The target is the ferredoxin subunit of a non-heme iron oxygenase from Actinomycetota, a type of protein that carries electrons. The site is mostly loops, with a few strand residues, and mixes exposed hydrophobic side chains with histidines and charged groups.

Target sequence: MTELTRLCALDDIDPEAGLRVDVGELRIALVRIDDDVYAIGDRCSHADVSLADGEVDVDDCAIECPKHGSLFSLTTGEPLSMPAVRPVPVYSIEVVGPDVMLRPAAADQAPDVPAQESS

The binder is an antibody Fv, starting from: VH: EVQLVESGAEVKKPGASVKVSCKASGYTFTNYSMHWVRQAPGQRLEWMGWIHFKNGKTKYSQKFQDRVTITRDTSASTAYMELSSLRSEDTAIYYCARESYYEGLIGGELVLIAEYYWGQGTLVTVSS VL: QSALTQPASVSGSPGQSITISCTGTSSDVGRYDLVSWFQQHPGKAPKLMLYDVSKRASGVSSRFSGSKSGNTASLTISGLQAEDEADYYCSSLENGQQNVFGGGTKLTVL

Computed backbone of the complex, before any changes:
Amino acid sequence: MTELTRLCALDDIDPEAGLRVDVGELRIALVRIDDDVYAIGDRCSHADVSLADGEVDVDDCAIECPKHGSLFSLTTGEPLSMPAVRPVPVYSIEVVGPDVMLRPAAADQAPDVPAQESS
Amino acid sequence: EVQLVESGAEVKKPGASVKVSCKASGYTFTNYSMHWVRQAPGQRLEWMGWIHFKNGKTKYSQKFQDRVTITRDTSASTAYMELSSLRSEDTAIYYCARESYYEGLIGGELVLIAEYYWGQGTLVTVSS
Amino acid sequence: QSALTQPASVSGSPGQSITISCTGTSSDVGRYDLVSWFQQHPGKAPKLMLYDVSKRASGVSSRFSGSKSGNTASLTISGLQAEDEADYYCSSLENGQQNVFGGGTKLTVL
């Protein structure tokens, strides 16, 4: 574990809601359930839609793409429902005092993704 | 190219079960969805369920959820749909359909392009 | 589960434009931008024409277009051709839990 990067204050994230933060080229959805905070990639893997704007599913620990209904696990980034097929990245964070900090650990990068060029 | 080959036609008696297989051939990644859709003779399409091929998550139609089970074998690139407690109204063609997305450029913009492949259909006939 | 409502049939002459409607509810068509359209010729498996309301599948003619307003999605085919004669089905996600097909529309090209 190396240098932590401050993302926001914990209180910036409404309860059972998401907040988009951009750090360098990373686009992160921070999602708060009680005092726990989860961090996933903000771009829905089905379409360029902010997951931070989605409805939080507390029971499944997930967030729903507001436009297409894909449900993503906040712990694994995996799609739990259609139409999405690719997971989103999961980021390691910790709460230090009042602050949500990003941990630059080994990348939990996007998994196997089919790439096909169409002209 | 990707092909979906379903198992052969079946004739079953009321009360029995049927298990239809759907094998994907060609170069594929496991991040795709498989849908099961049926069509009785002269009738509309009915969605039965879905499985995410890599993670195994399923969703079922409310109509069929008590009688249908969808599974997959990742090493065999094969999905299965099993329908139990068969009745005469279950006589239909059963399709598997693979849904995936690929990145492409349209007008210089990076977009996801949907790809849908359908199996040839499996006729299941339920009669005494 | 209620099917999405489509007209049973529509007809048109070659070169005309026709529109097929697909009416759902605020739990499906009205909730998500996730409506697909499938074409089915007799004896064949369906073929995806449009997805996500208005996006054309690979290889689908620009004569096919889609739109949505409220709880109703529409498929429009311009420059109607004989090969367009087929059954057309819409589908939508319902409450994130299941897909629902419409009842289907038979398009006749006169």
């Amino acid at each position: 574990m190396t240098e932590l990067t401050r993302l926001c204050a914990l209180d910036d994230i409404d309860p059972e809601a998401g907040l988009r933060v951009d750090v360098g080229e990373l686009r992160i959805a921070l999602v708060r359930i009680d005092d726990d905070v989860y961090a996933i990639g903000d771009r829905c893997s089905h379409a360029d839609v902010s997951l931070a704007d989605g409805e939080v599913d507390v029971d499944d620990c997930a967030i729903e793409c507001p436009k297409h209904g894909s449900l993503f696990s906040l712990t694994t980034g995996e799609p739990l429902s259609m139409p999405a097929v690719r997971p989103v990245p999961v980021y390691s964070i910790e709460v230090v005092g009042p602050d949500v900090m990003l941990r630059p650990a080994a990348a939990d990068q996007a998994p196997d993704v089919p790439a096909q060029e169409s002209s | 190219e990707v092909q979906l080959v379903e198992s052969g036609a079946e004739v079953k008696k009321p009360g029995a079960s049927v298990k239809v297989s759907c094998k994907a051939s060609g170069y594929t990644f496991t991040n795709y969805s498989m849908h099961w859709v049926r069509q009785a003779p002269g009738q509309r399409l009915e969605w039965m369920g879905w499985i995410h091929f890599k993670n195994g998550k399923t969703k079922y139609s409310q109509k069929f959820q008590d009688r249908v089970t969808i599974t997959r074998d990742t090493s065999a690139s094969t999905a299965y749909m099993e329908l139990s407690s068969l009745r005469s109204e279950d006589t239909a063609i059963y399709y598997c359909a693979r849904e995936s997305y690929y990145e492409g450029l349209i007008g210089g913009e990076l977009v996801l392009i949907a790809e849908y492949y359908w199996g040839q259909g499996t006729l299941v006939t339920v009669s005494s | 589960q209620s099917a999405l409502t489509q007209p049973a049939s529509v007809s048109g002459s070659p070169g005309q434009s026709i529109t097929i409607s697909c009416t759902g509810t605020s739990s499906d068509v009205g909730r998500y931008d996730l409506v697909s359209w499938f074409q089915q010729h007799p004896g064949k498996a369906p073929k995806l024409m449009l997805y996500d309301v208005s996006k054309r599948a690979s290889g689908v003619s620009s004569r096919f277009s889609g739109s949505k307003s409220g709880n109703t999605a529409s498929l429009t085919i311009s420059g109607l051709q004989a090969e367009d004669e087929a059954d057309y089905y819409c589908s939508s996600l319902e409450n994130g839990q299941q897909n629902v097909f419409g009842g289907g529309t038979k398009l006749t090209v006169l």

Numbering runs sequentially along each chain. All structures and effects on binding described here are computed predictions, not laboratory measurements.

Initially, heavy W47, W50 and K59 gather around target M82, while heavy Y101 and L112 lie against target H46. Light CDR1 follows target K67 to G69, and light R31 and Y32 engage target E64. Each step mutates the reference, meaning the best design so far.

The first step, K to E at heavy position 57, is predicted to weaken binding sharply. The lysine, in CDR2, rests on target L80, and with glutamate the antibody cannot be placed reliably. The site includes acidic residues such as target E78, so repulsion is a plausible cause. The starting design remains the reference.

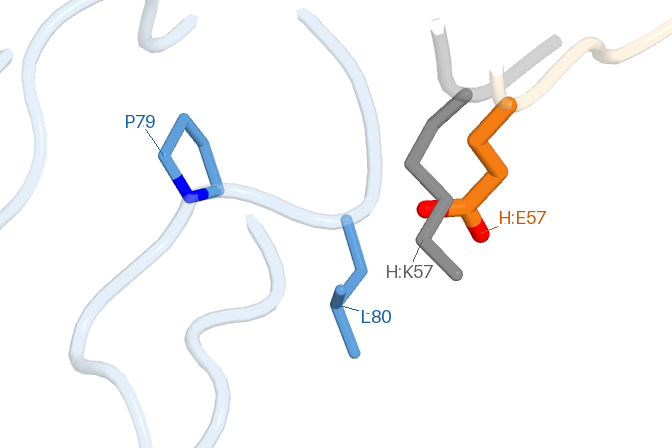
K to E at heavy position 57, overlaid on the earlier pose near target P79 and L80, with the old side chain gray, the new one orange and target residues blue. Each close-up shows one of several predicted models, with close polar atoms joined by dashes; the text follows the consensus of the predictions, so the two can differ.

Pairing Y to F at heavy position 32 with Q to P at light position 97 scores far below the reference. The original residues only graze target V85 and M82, respectively, yet the variant has no dependable binding mode. Proline may distort light CDR3, though the two effects cannot be separated. Neither mutation is kept.

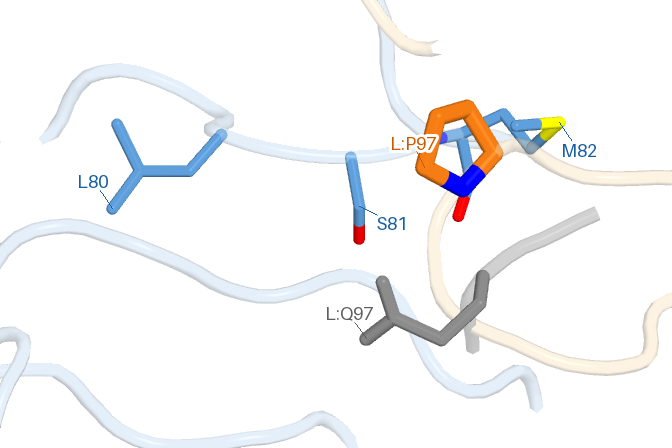
Q to P at light position 97, overlaid on the earlier pose beside target L80, S81 and M82.

Next, K to F at heavy position 57 and L to D at heavy position 112 are together predicted to boost binding. Phenylalanine retains the contact with target L80. In CDR3, aspartate trades leucine's contact with target H46 for a salt bridge to target R43, and heavy E103 switches from target R86 to that same arginine. A ring against leucine and an acid beside arginine both make chemical sense, and either could be responsible. Both enter the reference.

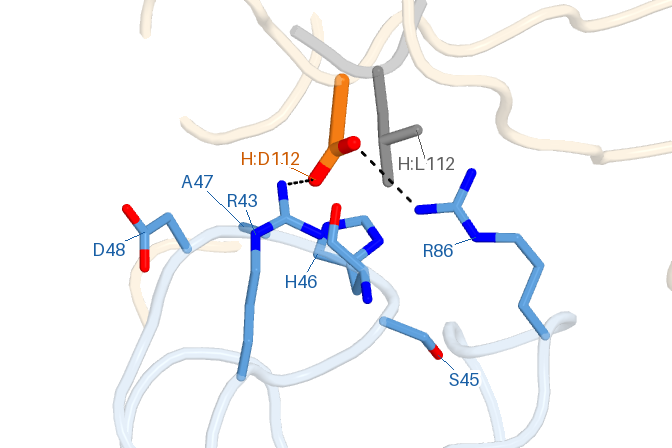
L to D at heavy position 112, with target R43, H46 and R86 among its neighbors.

F to L at heavy position 57, combined with L to D at light position 93, is disfavored by the calculation and is dropped. Heavy L57 still reaches target L80, but light D93 hardly meets target M82, where leucine had covered both it and target G69. Several other light-chain contacts disappear, including the salt bridge from light R31 to target E55. Putting a charge into a nonpolar contact may be the greater cost.

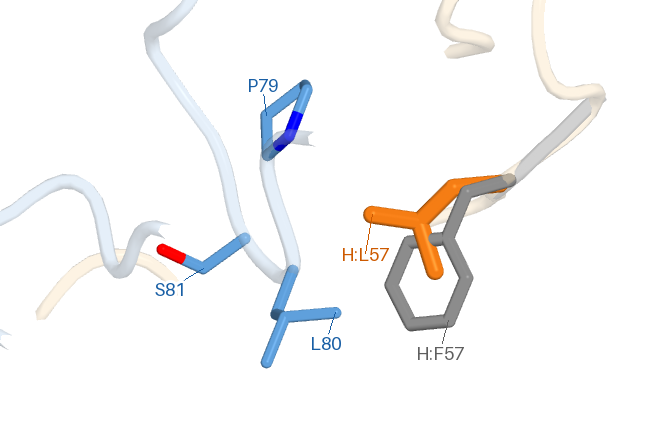
F to L at heavy position 57 near target P79, L80 and S81, with the old binder overlaid on the new pose.

L to N at light position 34 with N to S at light position 95 scores above the reference and replaces it. Leucine lay against target H68 and P83; asparagine stays against H68 and adds a hydrogen bond to its backbone. Light position 95 makes no lasting contact in either form, so the new bond is the likelier, though unproven, explanation. Elsewhere, light D52 gains contact with target H68 and light Q97 with target L71, while both salt bridges to target R43 go.

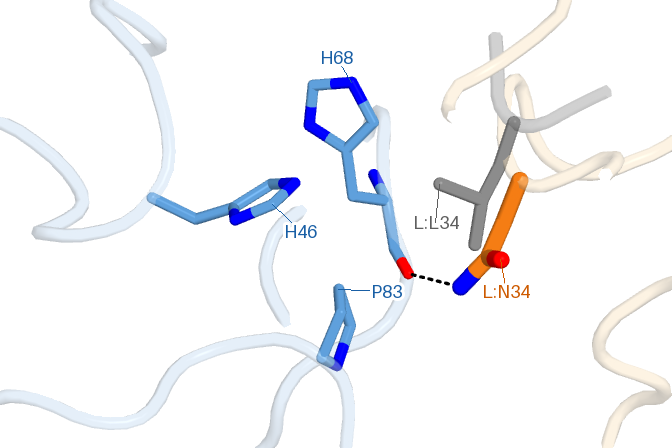
L to N at light position 34, beside target H46, H68 and P83.

Y to F at heavy position 101 plus D to F at light position 33 is predicted to be very harmful, so the reference stands. Heavy Y101 sits against target H46 and V85, and light D33 pairs backbone to backbone with target K67. The variant yields no trustworthy pose, leaving it unclear whether the missing hydroxyl or the bulky new ring matters more.

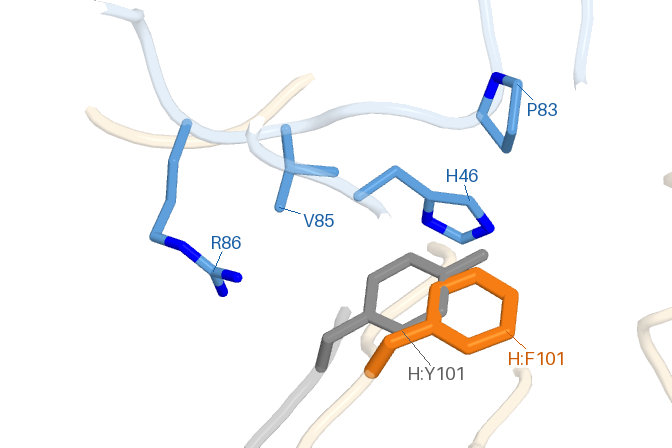
Y to F at heavy position 101, overlaid on the earlier pose among target H46, P83, V85 and R86.

Y to H at heavy position 101 alongside R to Y at light position 31 is predicted to diminish binding greatly. The pose moves, and histidine contacts target P83 and V85 but no longer H46. Light Y31 only brushes target E55 and E64, both of which formed salt bridges with the arginine. Heavy D112 also loses a salt bridge to target R86. The lost charge pairs probably contribute, and both mutations are discarded.

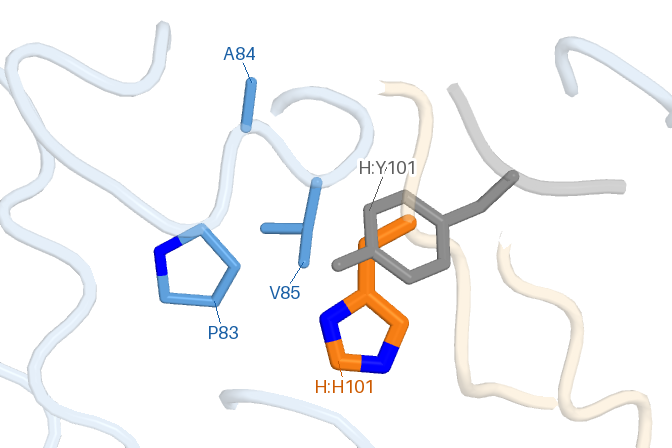
Y to H at heavy position 101 near target P83, A84 and V85, with the old binder overlaid on the new pose.

N to F at heavy position 31 and N to R at heavy position 55 together score below the reference and are not retained. Phenylalanine lies across target V85, R86 and P87, which asparagine only skimmed. Arginine forms a salt bridge with target E78 but gives up hydrogen bonds to that residue and the target P79 backbone. Those bonds may be worth more than the added bulk.

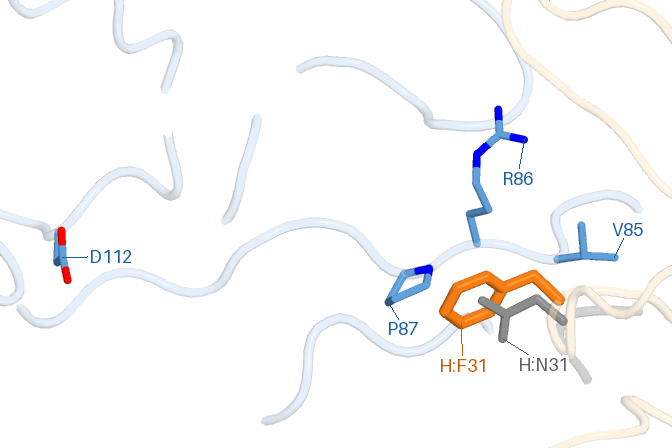
N to F at heavy position 31, next to target V85, R86 and P87.

On its own, Y to W at heavy position 101 is strongly disfavored by the calculation. Tryptophan meets target H46 and V85 just as tyrosine does, so the contacts do not explain the drop. The larger ring may simply fit less well, and tyrosine stays.

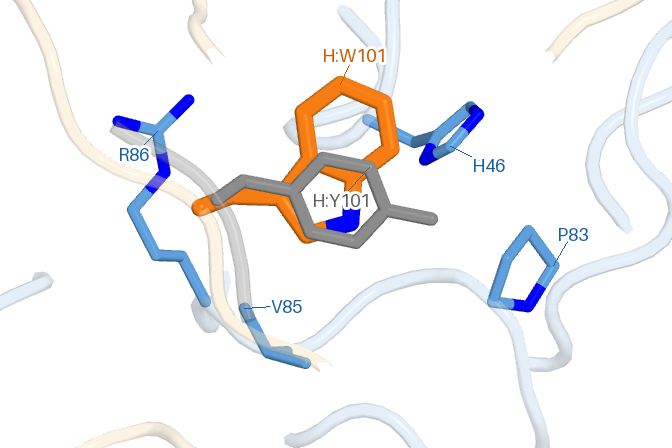
Y to W at heavy position 101, among target H46, P83, V85 and R86.

Y to A at heavy position 32, also alone, is predicted to strengthen binding and is carried forward. Neither side chain makes much contact: tyrosine grazes target V85, and alanine target M82. The antibody does reposition, however. Heavy N31 now hydrogen-bonds to the target V85 backbone and heavy F57 reaches target D60, while heavy H35 and W47 leave target M82. The benefit seems indirect, with removal of the ring letting other residues settle against the target.

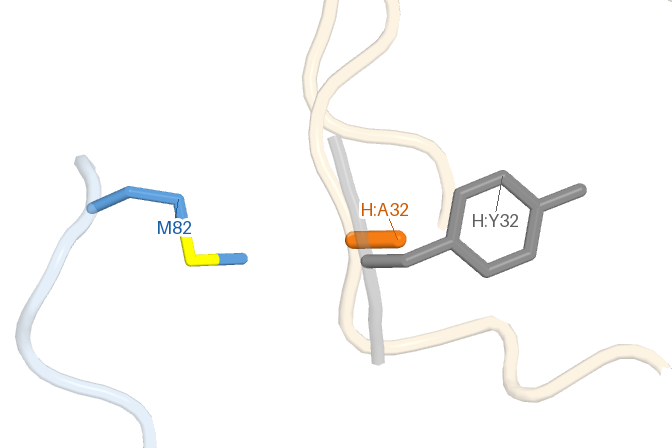
Y to A at heavy position 32 near target M82, with the old binder overlaid on the new pose.

F to S at heavy position 57 with N to H at light position 34 is predicted to weaken binding severely, leaving the reference unchanged. In an altered pose, serine holds none of the ring's contacts with target D60, L71 and L80. Histidine preserves the hydrogen bond to the target H68 backbone but not the close packing. Losing the ring looks like the larger problem, although this step does not isolate it.

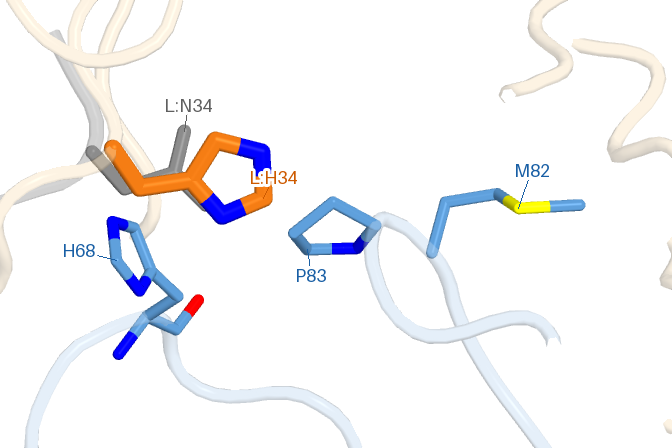
N to H at light position 34, beside target H68, M82 and P83.

S to N at heavy position 33 plus D to L at heavy position 112 scores far below the reference and is set aside. Asparagine makes fuller contact with target M82 than serine did. The restored leucine still touches target H46 but cannot reproduce aspartate's hydrogen bond to it or the salt bridge to target R86, suggesting that this patch prefers an acid.

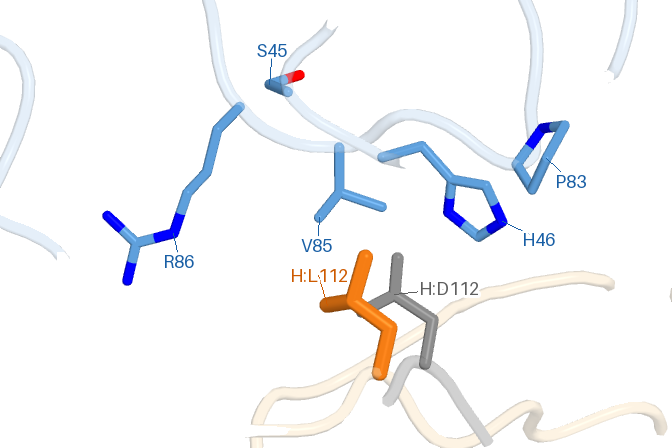
D to L at heavy position 112, with target S45, H46 and R86 among the surrounding residues.

H to Y at heavy position 52 is predicted to be harmful, and histidine is retained. Tyrosine adds target L80 to the existing contact with target M82, but heavy N31 and Y101 both lose their packing against target V85. The larger ring may gain its local contact by displacing the neighboring loops.

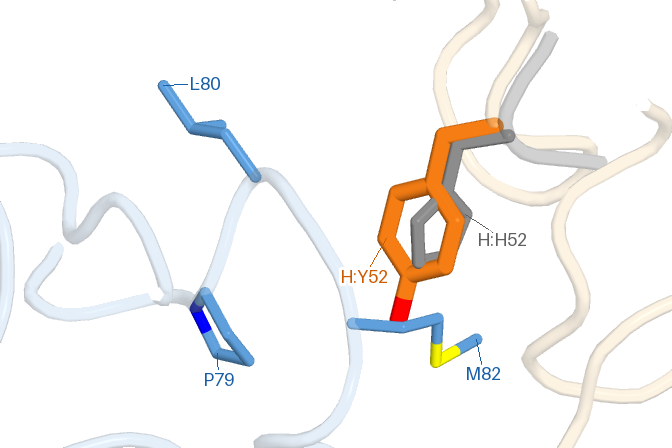
H to Y at heavy position 52, near target P79, L80 and M82.

A to E at heavy position 32 together with Y to F at light position 32 is predicted to diminish binding markedly, and neither is kept. Light F32 remains against target E64 and G69 but lacks the hydroxyl that bonded to E64. Heavy E32 makes only glancing contact with target V85, and the pose moves, partly reversing the changes seen with alanine. Heavy H35 and W47 return to target M82, heavy N31 loses its backbone bond, and heavy F57 leaves target D60 and L71. Either mutation could account for the loss.

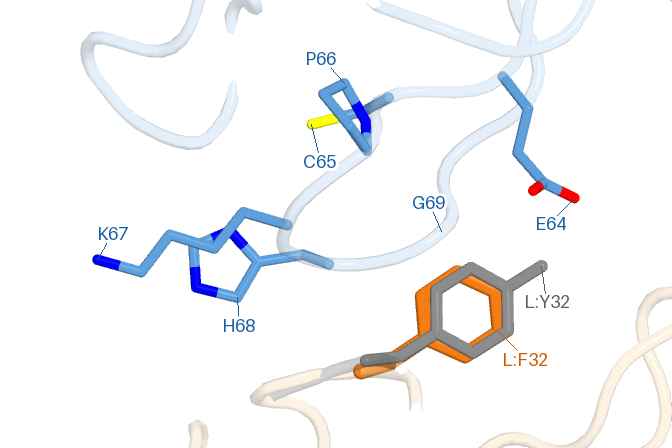
Y to F at light position 32, alongside target E64 through G69.

The best design overall is the reference established by Y to A at heavy position 32. It carries heavy A32, F57 and D112 with light N34 and S95, scores far above the start, and has a confidently predicted interface.

Its sequence is: VH: EVQLVESGAEVKKPGASVKVSCKASGYTFTNASMHWVRQAPGQRLEWMGWIHFKNGFTKYSQKFQDRVTITRDTSASTAYMELSSLRSEDTAIYYCARESYYEGLIGGELVDIAEYYWGQGTLVTVSS VL: QSALTQPASVSGSPGQSITISCTGTSSDVGRYDNVSWFQQHPGKAPKLMLYDVSKRASGVSSRFSGSKSGNTASLTISGLQAEDEADYYCSSLESGQQNVFGGGTKLTVL

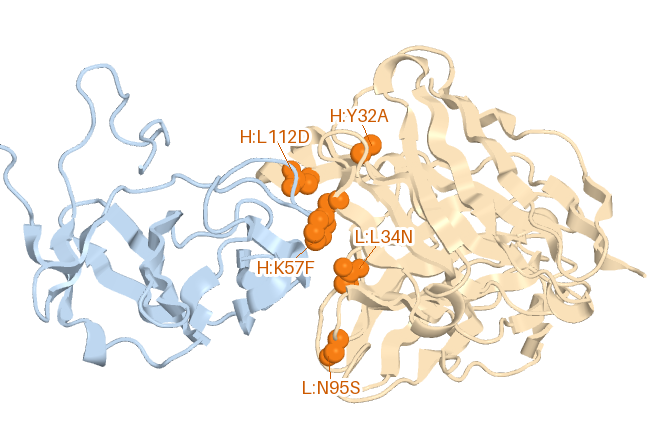
The final complex, with the target pale blue, the binder pale orange and side chains that differ from the start as orange spheres.

For this target, the predictions favor aromatic packing flanked by specific polar contacts. On the heavy chain, that means phenylalanine at 57 against target L71 and L80, histidine at 52 against target M82, and tyrosine at 101 across target M82, P83 and V85. Acids at heavy 103 and 112 meet target R86, and a small residue at heavy 32 appears to let the interface settle. On the light chain, the favored arrangement has arginine at 31 facing target E55 and E64, tyrosine at 32 bonding to target E64, and aspartate at 33 and asparagine at 34 engaging target K67 and H68.

Single mutations argue against glutamate at heavy 57, tryptophan at heavy 101 and tyrosine at heavy 52. Paired mutations suggest, less certainly, avoiding smaller side chains at heavy 57, a charge at light 93, proline at light 97 and removal of the polar partners above. Extra contact from a larger side chain does not by itself mean better predicted binding.